# A helical minibinder against a Bacteroidota response regulator

Let's begin with a methionine. It lies on a helix of our target, a response regulator from Bacteroidota, where it joins a tyrosine and another methionine in a greasy patch fringed with charged residues. Facing it is a 77-residue minibinder. Every structure here is computed, and every verdict on binding is a prediction from a modelled interface, with nothing measured.

Here is the target: MIKLLWIDDNLDHDLTEKRMALYMEDDIDPHFARDATEAYYRLREDAFDVVIVDLRLPPGPDDMWNEHRDNGVQKYGHVLLSIVKGEMNGHFQHLHATRFGVFTIEAVEENPGLFLPPINLPEANFKMKTHAYYEDAFLDFIRNLNGS

And here is the starting binder: MSKLEKKIEQHKEVVAFYYRMIFETQEDMVEVVNGGDGLSEEEKEERFKELHRRLIKYQKNYVKATKKLKELQEEAQ

The two are predicted to dock like this:
Amino acid sequence: MIKLLWIDDNLDHDLTEKRMALYMEDDIDPHFARDATEAYYRLREDAFDVVIVDLRLPPGPDDMWNEHRDNGVQKYGHVLLSIVKGEMNGHFQHLHATRFGVFTIEAVEENPGLFLPPINLPEANFKMKTHAYYEDAFLDFIRNLNGS
Amino acid sequence: MSKLEKKIEQHKEVVAFYYRMIFETQEDMVEVVNGGDGLSEEEKEERFKELHRRLIKYQKNYVKATKKLKELQEEAQ
Repeated sequence: MIKLLWIDDNLDHDLTEKRMALYMEDDIDPHFARDATEAYYRLREDAFDVVIVDLRLPPGPDDMWNEHRDNGVQKYGHVLLSIVKGEMNGHFQHLHATRFGVFTIEAVEENPGLFLPPINLPEANFKMKTHAYYEDAFLDFIRNLNGS
Repeated sequence: MSKLEKKIEQHKEVVAFYYRMIFETQEDMVEVVNGGDGLSEEEKEERFKELHRRLIKYQKNYVKATKKLKELQEEAQ
């Protein structure tokens, strides 16, 4: 059983069919967050086997994002990953065995910071949405993350 | 909510989703036949083939999800 947190604001739109495919898998227990605020608190309160994050994620209502909003930040999935991975010796130490992946419309070249501290994302854990148009490729990405 | 109750609610959503997709795809196929927004006959044929492939997939998934939902509901009795 793979306990999955999928963090994306398009889960009820372009990603609905992928979400239905997750529901039909007997070995996946899917959980969802639709903004960075919801994702932050789910990650604070629970452990997951796999976490998938969209980089272009809205911040949500919490005041913790106010300085970022004032500075014009657009990629709250990136900010969220930086915070979580930067606090793995603190607030997020319960996620030490968690595998983090990025599933986004953006190209690798647009996001070099993902592969640097504190995030240190393995290149195999990055997937463009255009490279997983069909549900099978998305399910393979999840299972490969769990096996890494 | 129990794990079984969660699976039942999830499969209810899957069934409803594929039911809607079948209906919408059939409507799109009728629209291609009855008129196109300046599409050539070749473009209409390719669009219809793609819609037909989607319809077959949605019908297959609808049947699979409906069967699974019934099994889960029987387990809950």

Our methionine is target Met20, and its companions are Tyr23 and Met24. The binder's first helix covers this patch with Gln10, Val14, Phe17 and Tyr18. At the edges, binder Glu13 pairs with target Arg19 and binder Lys6 with target Asp29, while Lys57, on the second helix, reaches target Glu17 and Glu135.

Each trial mutates the current lead, meaning the best binder so far.

## Trial 1: histidine 11 to leucine, tyrosine 58 to histidine

Predicted affinity after these mutations is essentially unchanged. Old and new side chains alike only graze the target, position 11 at Tyr23 and Met24, position 58 at Glu17. Binder Ala65 gains a contact with Met24, but we keep the starting design.

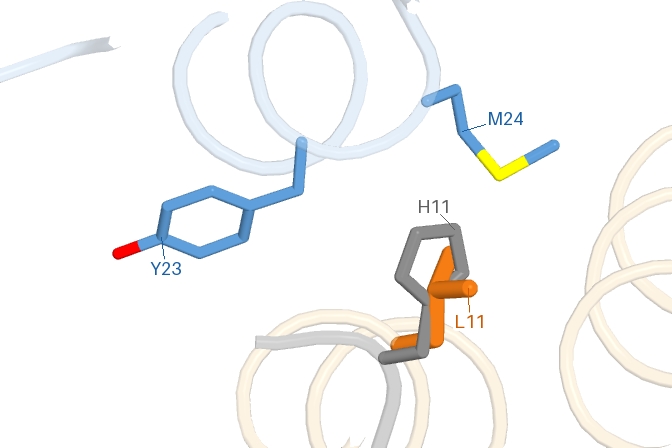
Histidine 11 to leucine near target Tyr23 and Met24, with the old side chain gray, the new one orange and target residues blue. These views use one predicted model apiece and draw its polar contacts as dashes; the discussion ignores those that don't recur across predictions.

## Trial 2: glutamate 13 to methionine

This variant is predicted to perform worse than the current lead. Glutamate forms a salt bridge with target Arg19 and rests against Met20. Methionine gives up both and leans on Tyr23, apparently a poor exchange for a charge pair.

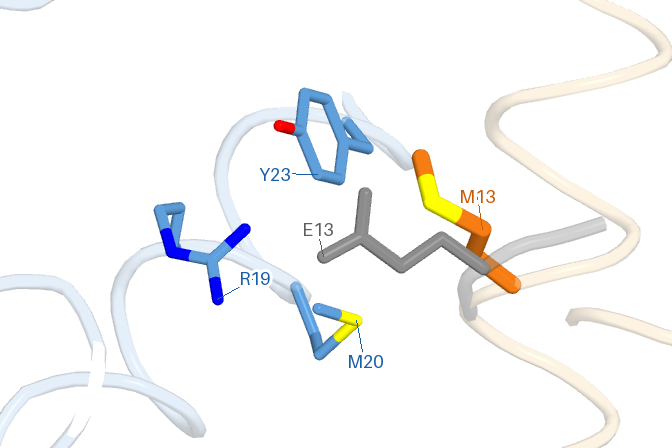
Glutamate 13 to methionine, with target Arg19, Met20 and Tyr23.

## Trial 3: alanine 16 to proline

The binder with proline should, by the model, bind more avidly, and it becomes the current lead. Neither residue keeps steady contact with the target. Elsewhere, binder Lys6 gains a hydrogen bond to the backbone of target Pro30, Tyr18 reaches target Met24, and Tyr58 hydrogen-bonds to target Glu17. Proline tends to bend helices, so it may reseat this one, though that is an inference.

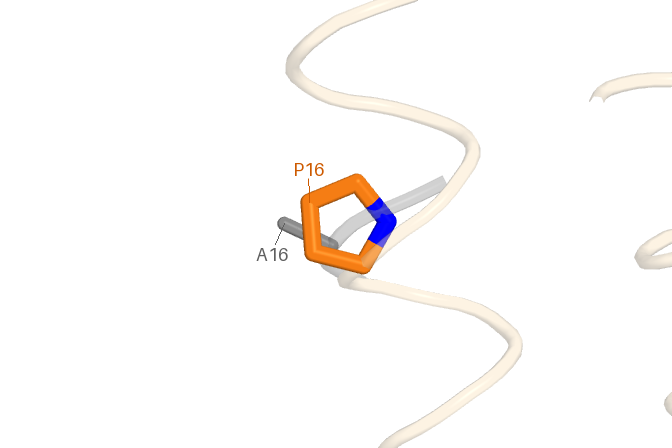
Alanine 16 to proline, with no target residue close enough to draw.

## Trial 4: glutamate 13 to serine

Predicted engagement with the target likely fades. Serine is short and neutral: it loses the salt bridge to target Arg19 and only brushes Met20 and Tyr23. A polar side chain alone does not seem to be enough.

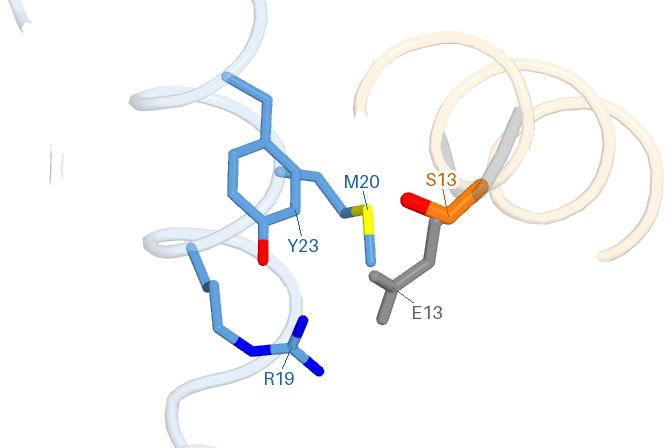
Glutamate 13 to serine, with target Arg19, Met20 and Tyr23.

## Trial 5: lysine 6 to tyrosine, arginine 54 to alanine

Computed affinity after this pair is reduced. Lys6 has a salt bridge to target Asp29 and hydrogen bonds to His31 and the Pro30 backbone. Arg54, on the second helix, hydrogen-bonds to target Tyr133. Neither replacement holds a steady contact, and we cannot say which loss matters more.

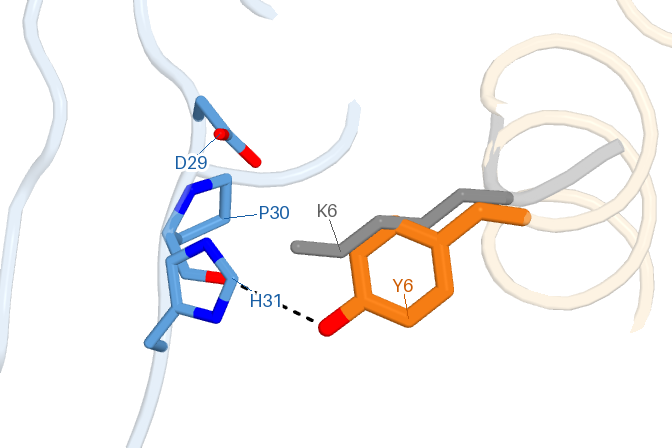
Lysine 6 to tyrosine, with target Asp29, Pro30 and His31.

## Trial 6: histidine 11 to tyrosine, tyrosine 58 to arginine

Against the target, this variant is predicted to outperform the current lead, and it takes over. Where histidine only skims the patch, Tyr11 settles against target Met24, a natural partner for an aromatic ring. Arg58 turns a hydrogen bond with target Glu17 into a salt bridge.

The neighbours adjust too. Binder Arg54 now pairs with Glu17 and lies against target Tyr134, to which binder Glu50 hydrogen-bonds. Binder Lys57 lets go of Glu17, and Lys6 and Lys7 lose backbone hydrogen bonds to target Pro30 and Glu25, respectively. The credit belongs to the mutations jointly.

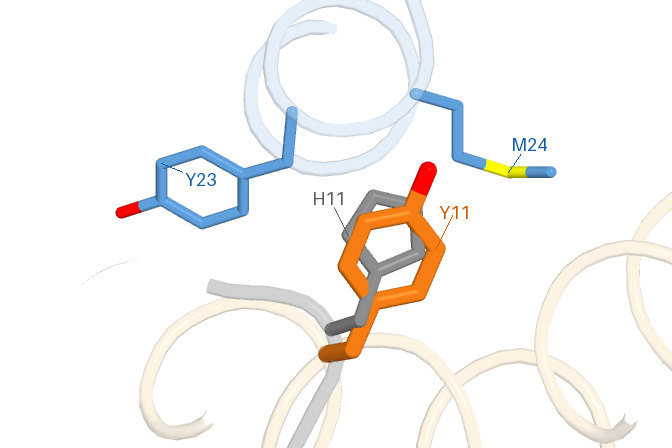
Histidine 11 to tyrosine, with target Tyr23 and Met24.

## Trial 7: glutamate 13 to valine, lysine 57 to glycine

This binder is expected to bind less avidly than the current lead. Valine still touches target Met20 but cannot pair with Arg19, and glycine drops the lysine's salt bridges to target Glu135 and Asp136. The result fits the earlier losses at position 13, though glycine could also loosen the second helix.

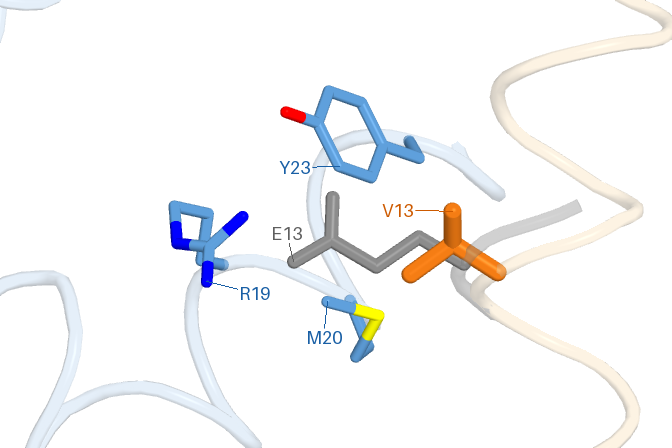
Glutamate 13 to valine, with target Arg19, Met20 and Tyr23.

## Trial 8: glutamate 27 to aspartate, valine 33 to alanine

Modelled engagement likely remains steady. Both positions are on the first helix, and neither holds on to the target before or after shortening. The current lead stays.

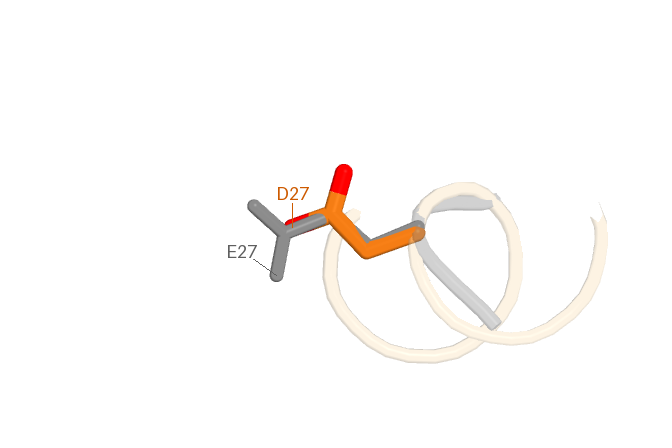
Glutamate 27 to aspartate, with no target residue within drawing range.

## Trial 9: tyrosine 18 to arginine, arginine 58 to glutamate

Predicted affinity after these mutations is sharply reduced. Tyr18 lies across target Glu17, Met20 and Met24, and arginine abandons that packing for a salt bridge with target Glu135. Glu58 puts a negative charge beside Glu17, where there had been a salt bridge. Binder Glu50 and Arg54 also lose target Tyr134, and Arg54 loses Glu135. Lost packing and charge repulsion are both plausible causes, and this trial cannot separate them.

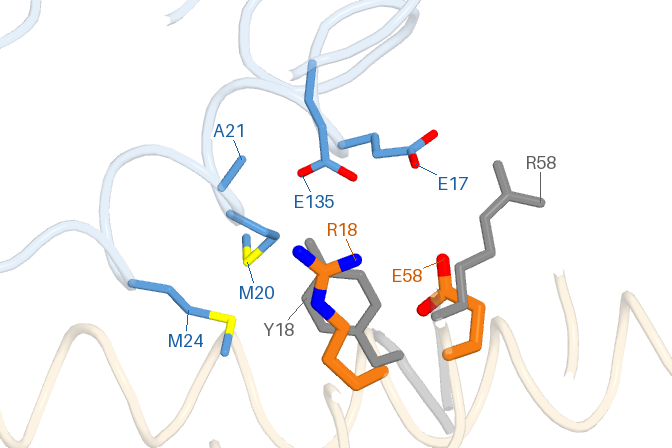
Tyrosine 18 to arginine and arginine 58 to glutamate, with target Glu17, Met20, Ala21, Met24 and Glu135.

## Trial 10: lysine 6 to arginine, lysine 57 to serine

This variant is predicted to perform on par with the current lead, which we keep. Arginine preserves the positive charge and the salt bridge to target Asp29. Serine gives up target Glu135 and Asp136 at no apparent net cost, hinting that these exposed charge pairs contribute little.

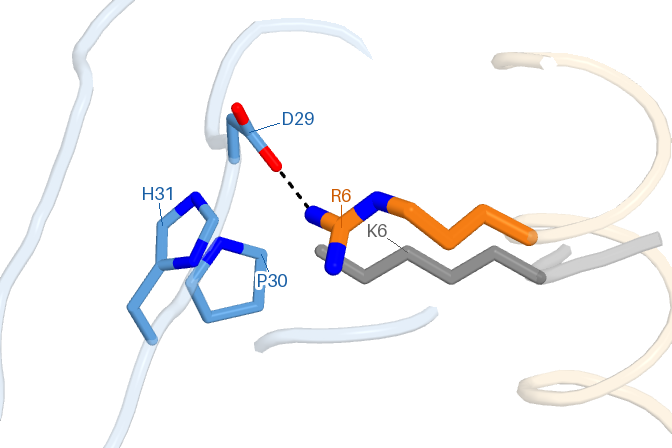
Lysine 6 to arginine, with target Asp29, Pro30 and His31.

## Trial 11: valine 14 to isoleucine

The binder with isoleucine should bind less avidly, according to the model. Both side chains nestle among target Met20, Tyr23 and Met24. But further along the helix, binder Lys6 loses target Asp29 and Lys7 loses its hydrogen bond to the Tyr23 backbone. Perhaps the spot is already full, and one extra carbon nudges the helix away.

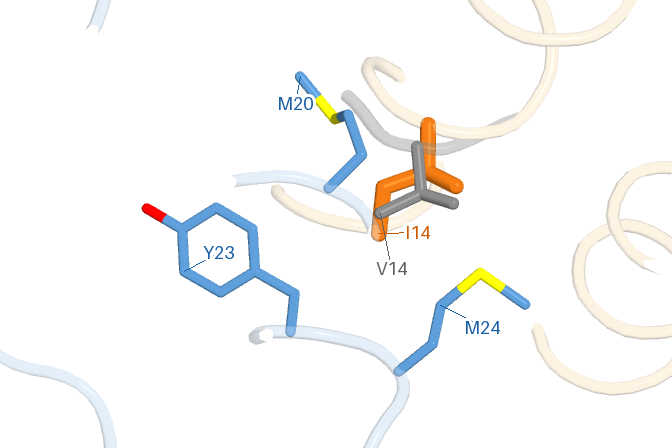
Valine 14 to isoleucine, with target Met20, Tyr23 and Met24.

## Trial 12: aspartate 37 to histidine

Computed engagement likely holds steady, so the current lead stands. Position 37 is in the loop between the binder's helices, and neither residue makes a lasting contact with the target.

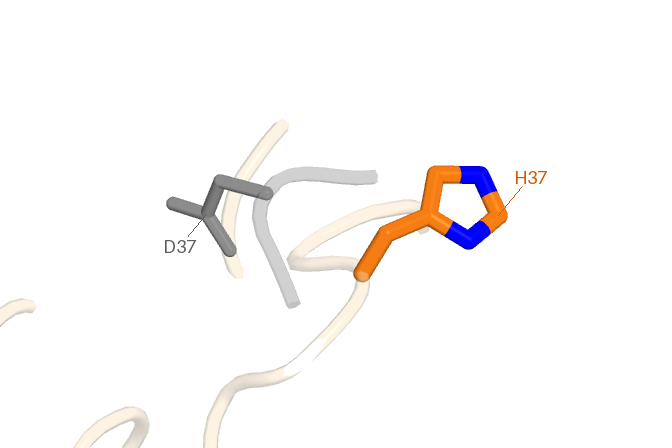
Aspartate 37 to histidine, with no target residue near enough to show.

## Trial 13: glutamate 50 to glutamine

Predicted affinity is about the same, and the mutation is not carried forward. Glutamate touches and hydrogen-bonds to target Tyr134, whereas glutamine has no steady partner. That peripheral contact appears dispensable.

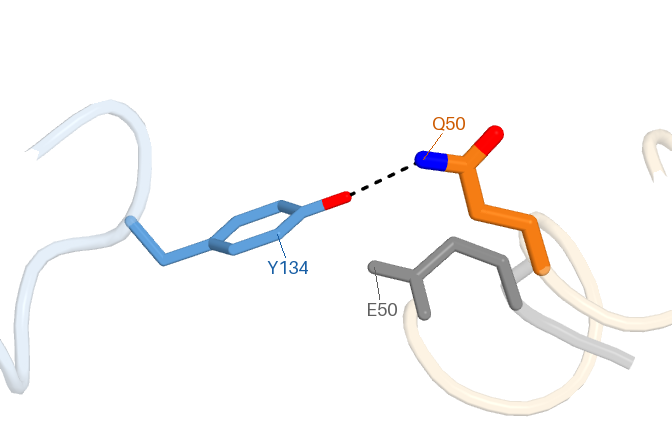
Glutamate 50 to glutamine, with target Tyr134.

## Trial 14: arginine 20 to lysine

Against the target, the lysine variant is computed to match the current lead, without replacing it. This first-helix position keeps its positive charge and has no steady target contact either way.

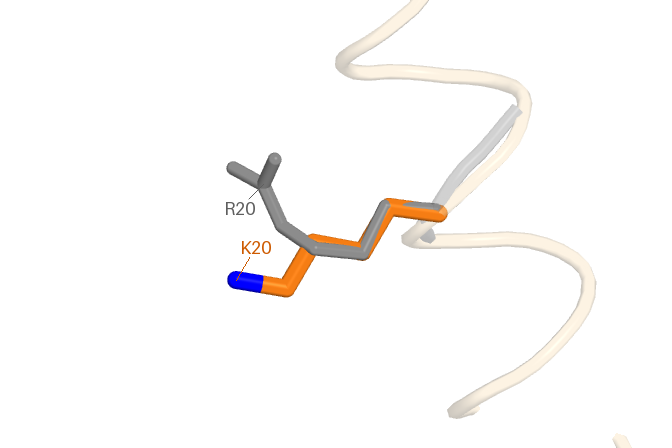
Arginine 20 to lysine, with no target residue close enough to draw.

## Trial 15: lysine 57 to glutamate

This binder is expected to bind about as avidly as the current lead, which again stays. Reversing the charge removes the salt bridges to target Glu135 and Asp136, and glutamate finds no new partner. With the mutation made alone, we have better evidence that these bridges are optional. That points to position 13 in trial 7, although glycine may carry its own cost.

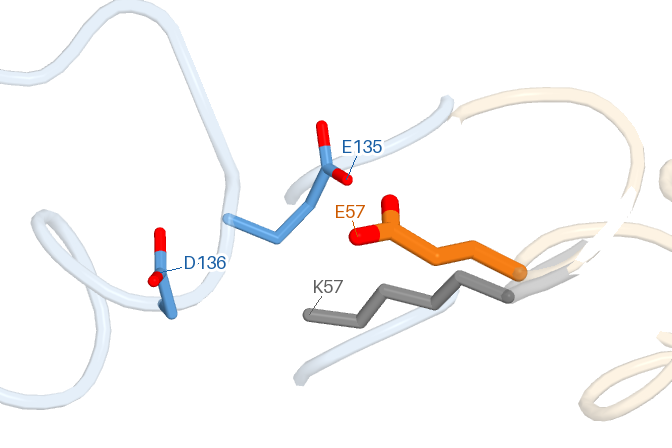
Lysine 57 to glutamate, with target Glu135 and Asp136.

## Trial 16: glutamate 13 to tyrosine

Predicted engagement likely weakens. The ring keeps contact with target Met20, but the salt bridge to Arg19 is gone. Large or small, polar or greasy, every replacement here loses that bridge, which makes it the likeliest explanation.

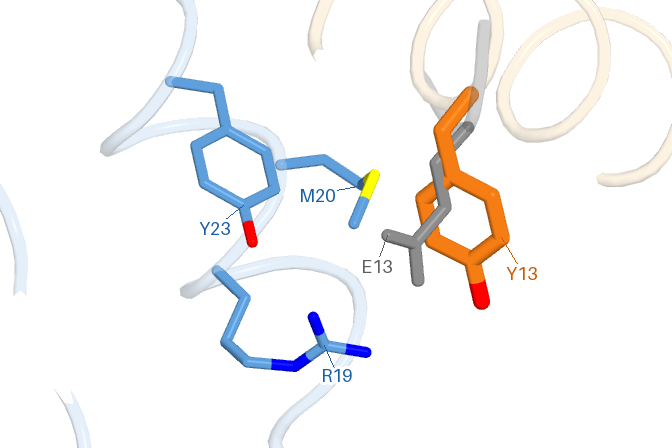
Glutamate 13 to tyrosine, with target Arg19, Met20 and Tyr23.

## Trial 17: aspartate 37 to tyrosine

Modelled affinity is effectively unchanged, and we keep aspartate. Even a large aromatic side chain finds no steady hold on the target from this loop.

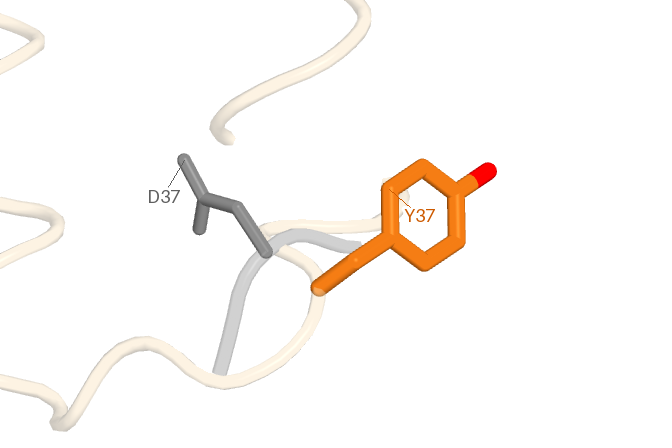
Aspartate 37 to tyrosine, with no target residue within drawing range.

## Trial 18: tyrosine 11 to tryptophan, asparagine 61 to tyrosine

This variant is predicted to perform far worse than the current lead. Both original residues touch target Met24, as do their larger replacements, and tryptophan also reaches Tyr23. Binder Lys64 gains a hydrogen bond to the Met24 backbone. Yet binder Val14 loses Met24, Lys6 loses target Asp29, and Lys7 loses the Tyr23 backbone. The bulkier rings may crowd Met24 and displace the first helix, though we cannot blame either alone.

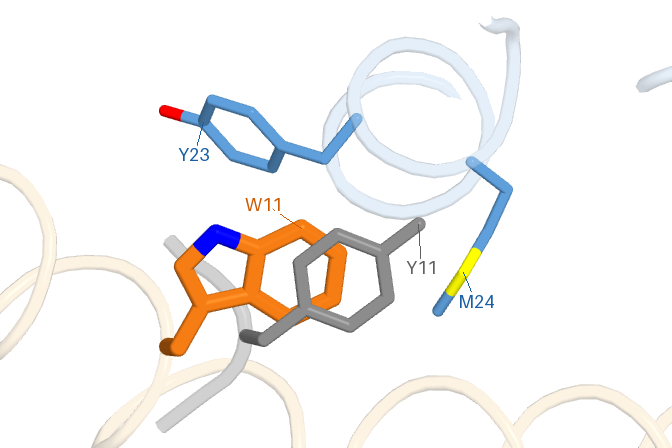
Tyrosine 11 to tryptophan, with target Tyr23 and Met24.

## The resulting design

The best design overall comes from trial 6. It carries alanine 16 to proline, histidine 11 to tyrosine and tyrosine 58 to arginine. It is predicted to bind better than the starting design, and its interface is modelled with confidence.

Its sequence is: MSKLEKKIEQYKEVVPFYYRMIFETQEDMVEVVNGGDGLSEEEKEERFKELHRRLIKRQKNYVKATKKLKELQEEAQ

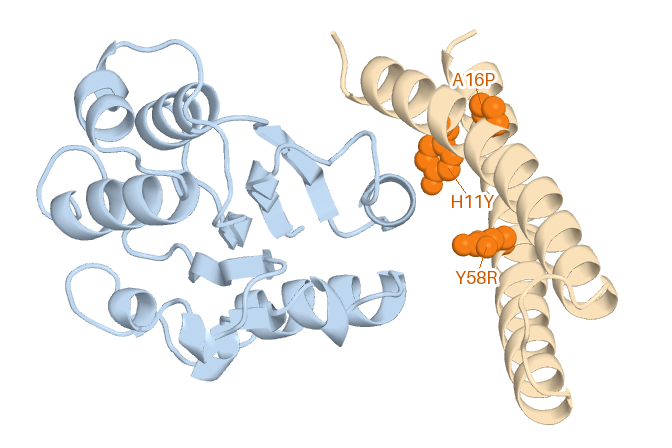
The final complex, with the target pale blue, the binder pale orange and the side chains that differ from the start as orange spheres.

## What this target wants

So we return to our methionine. The predictions favor a snug, nonpolar cover over target Met20, Tyr23 and Met24, with valine at binder position 14 and aromatic rings at 11, 17 and 18. Phe17 is never varied, so its case rests on contacts alone. Proline at 16 is favored too, apparently indirectly.

Around that patch, the predictions favor complementary charges. The clearest case is glutamate at binder position 13, facing target Arg19. Arginines at 54 and 58 facing target Glu17, and lysine or arginine at 6 facing target Asp29, also fit, though that evidence comes from paired mutations. Binder positions 20, 27, 33, 37, 50 and 57 look tolerant, so not every salt bridge in a model matters.

The predictions argue against removing the acid at 13, against trading the ring at 18 for a charge while placing an acid beside target Glu17, and against extra bulk at 14 or at 11 and 61 together. On this patch, they favor side chains that fit while leaving their neighbours' contacts intact.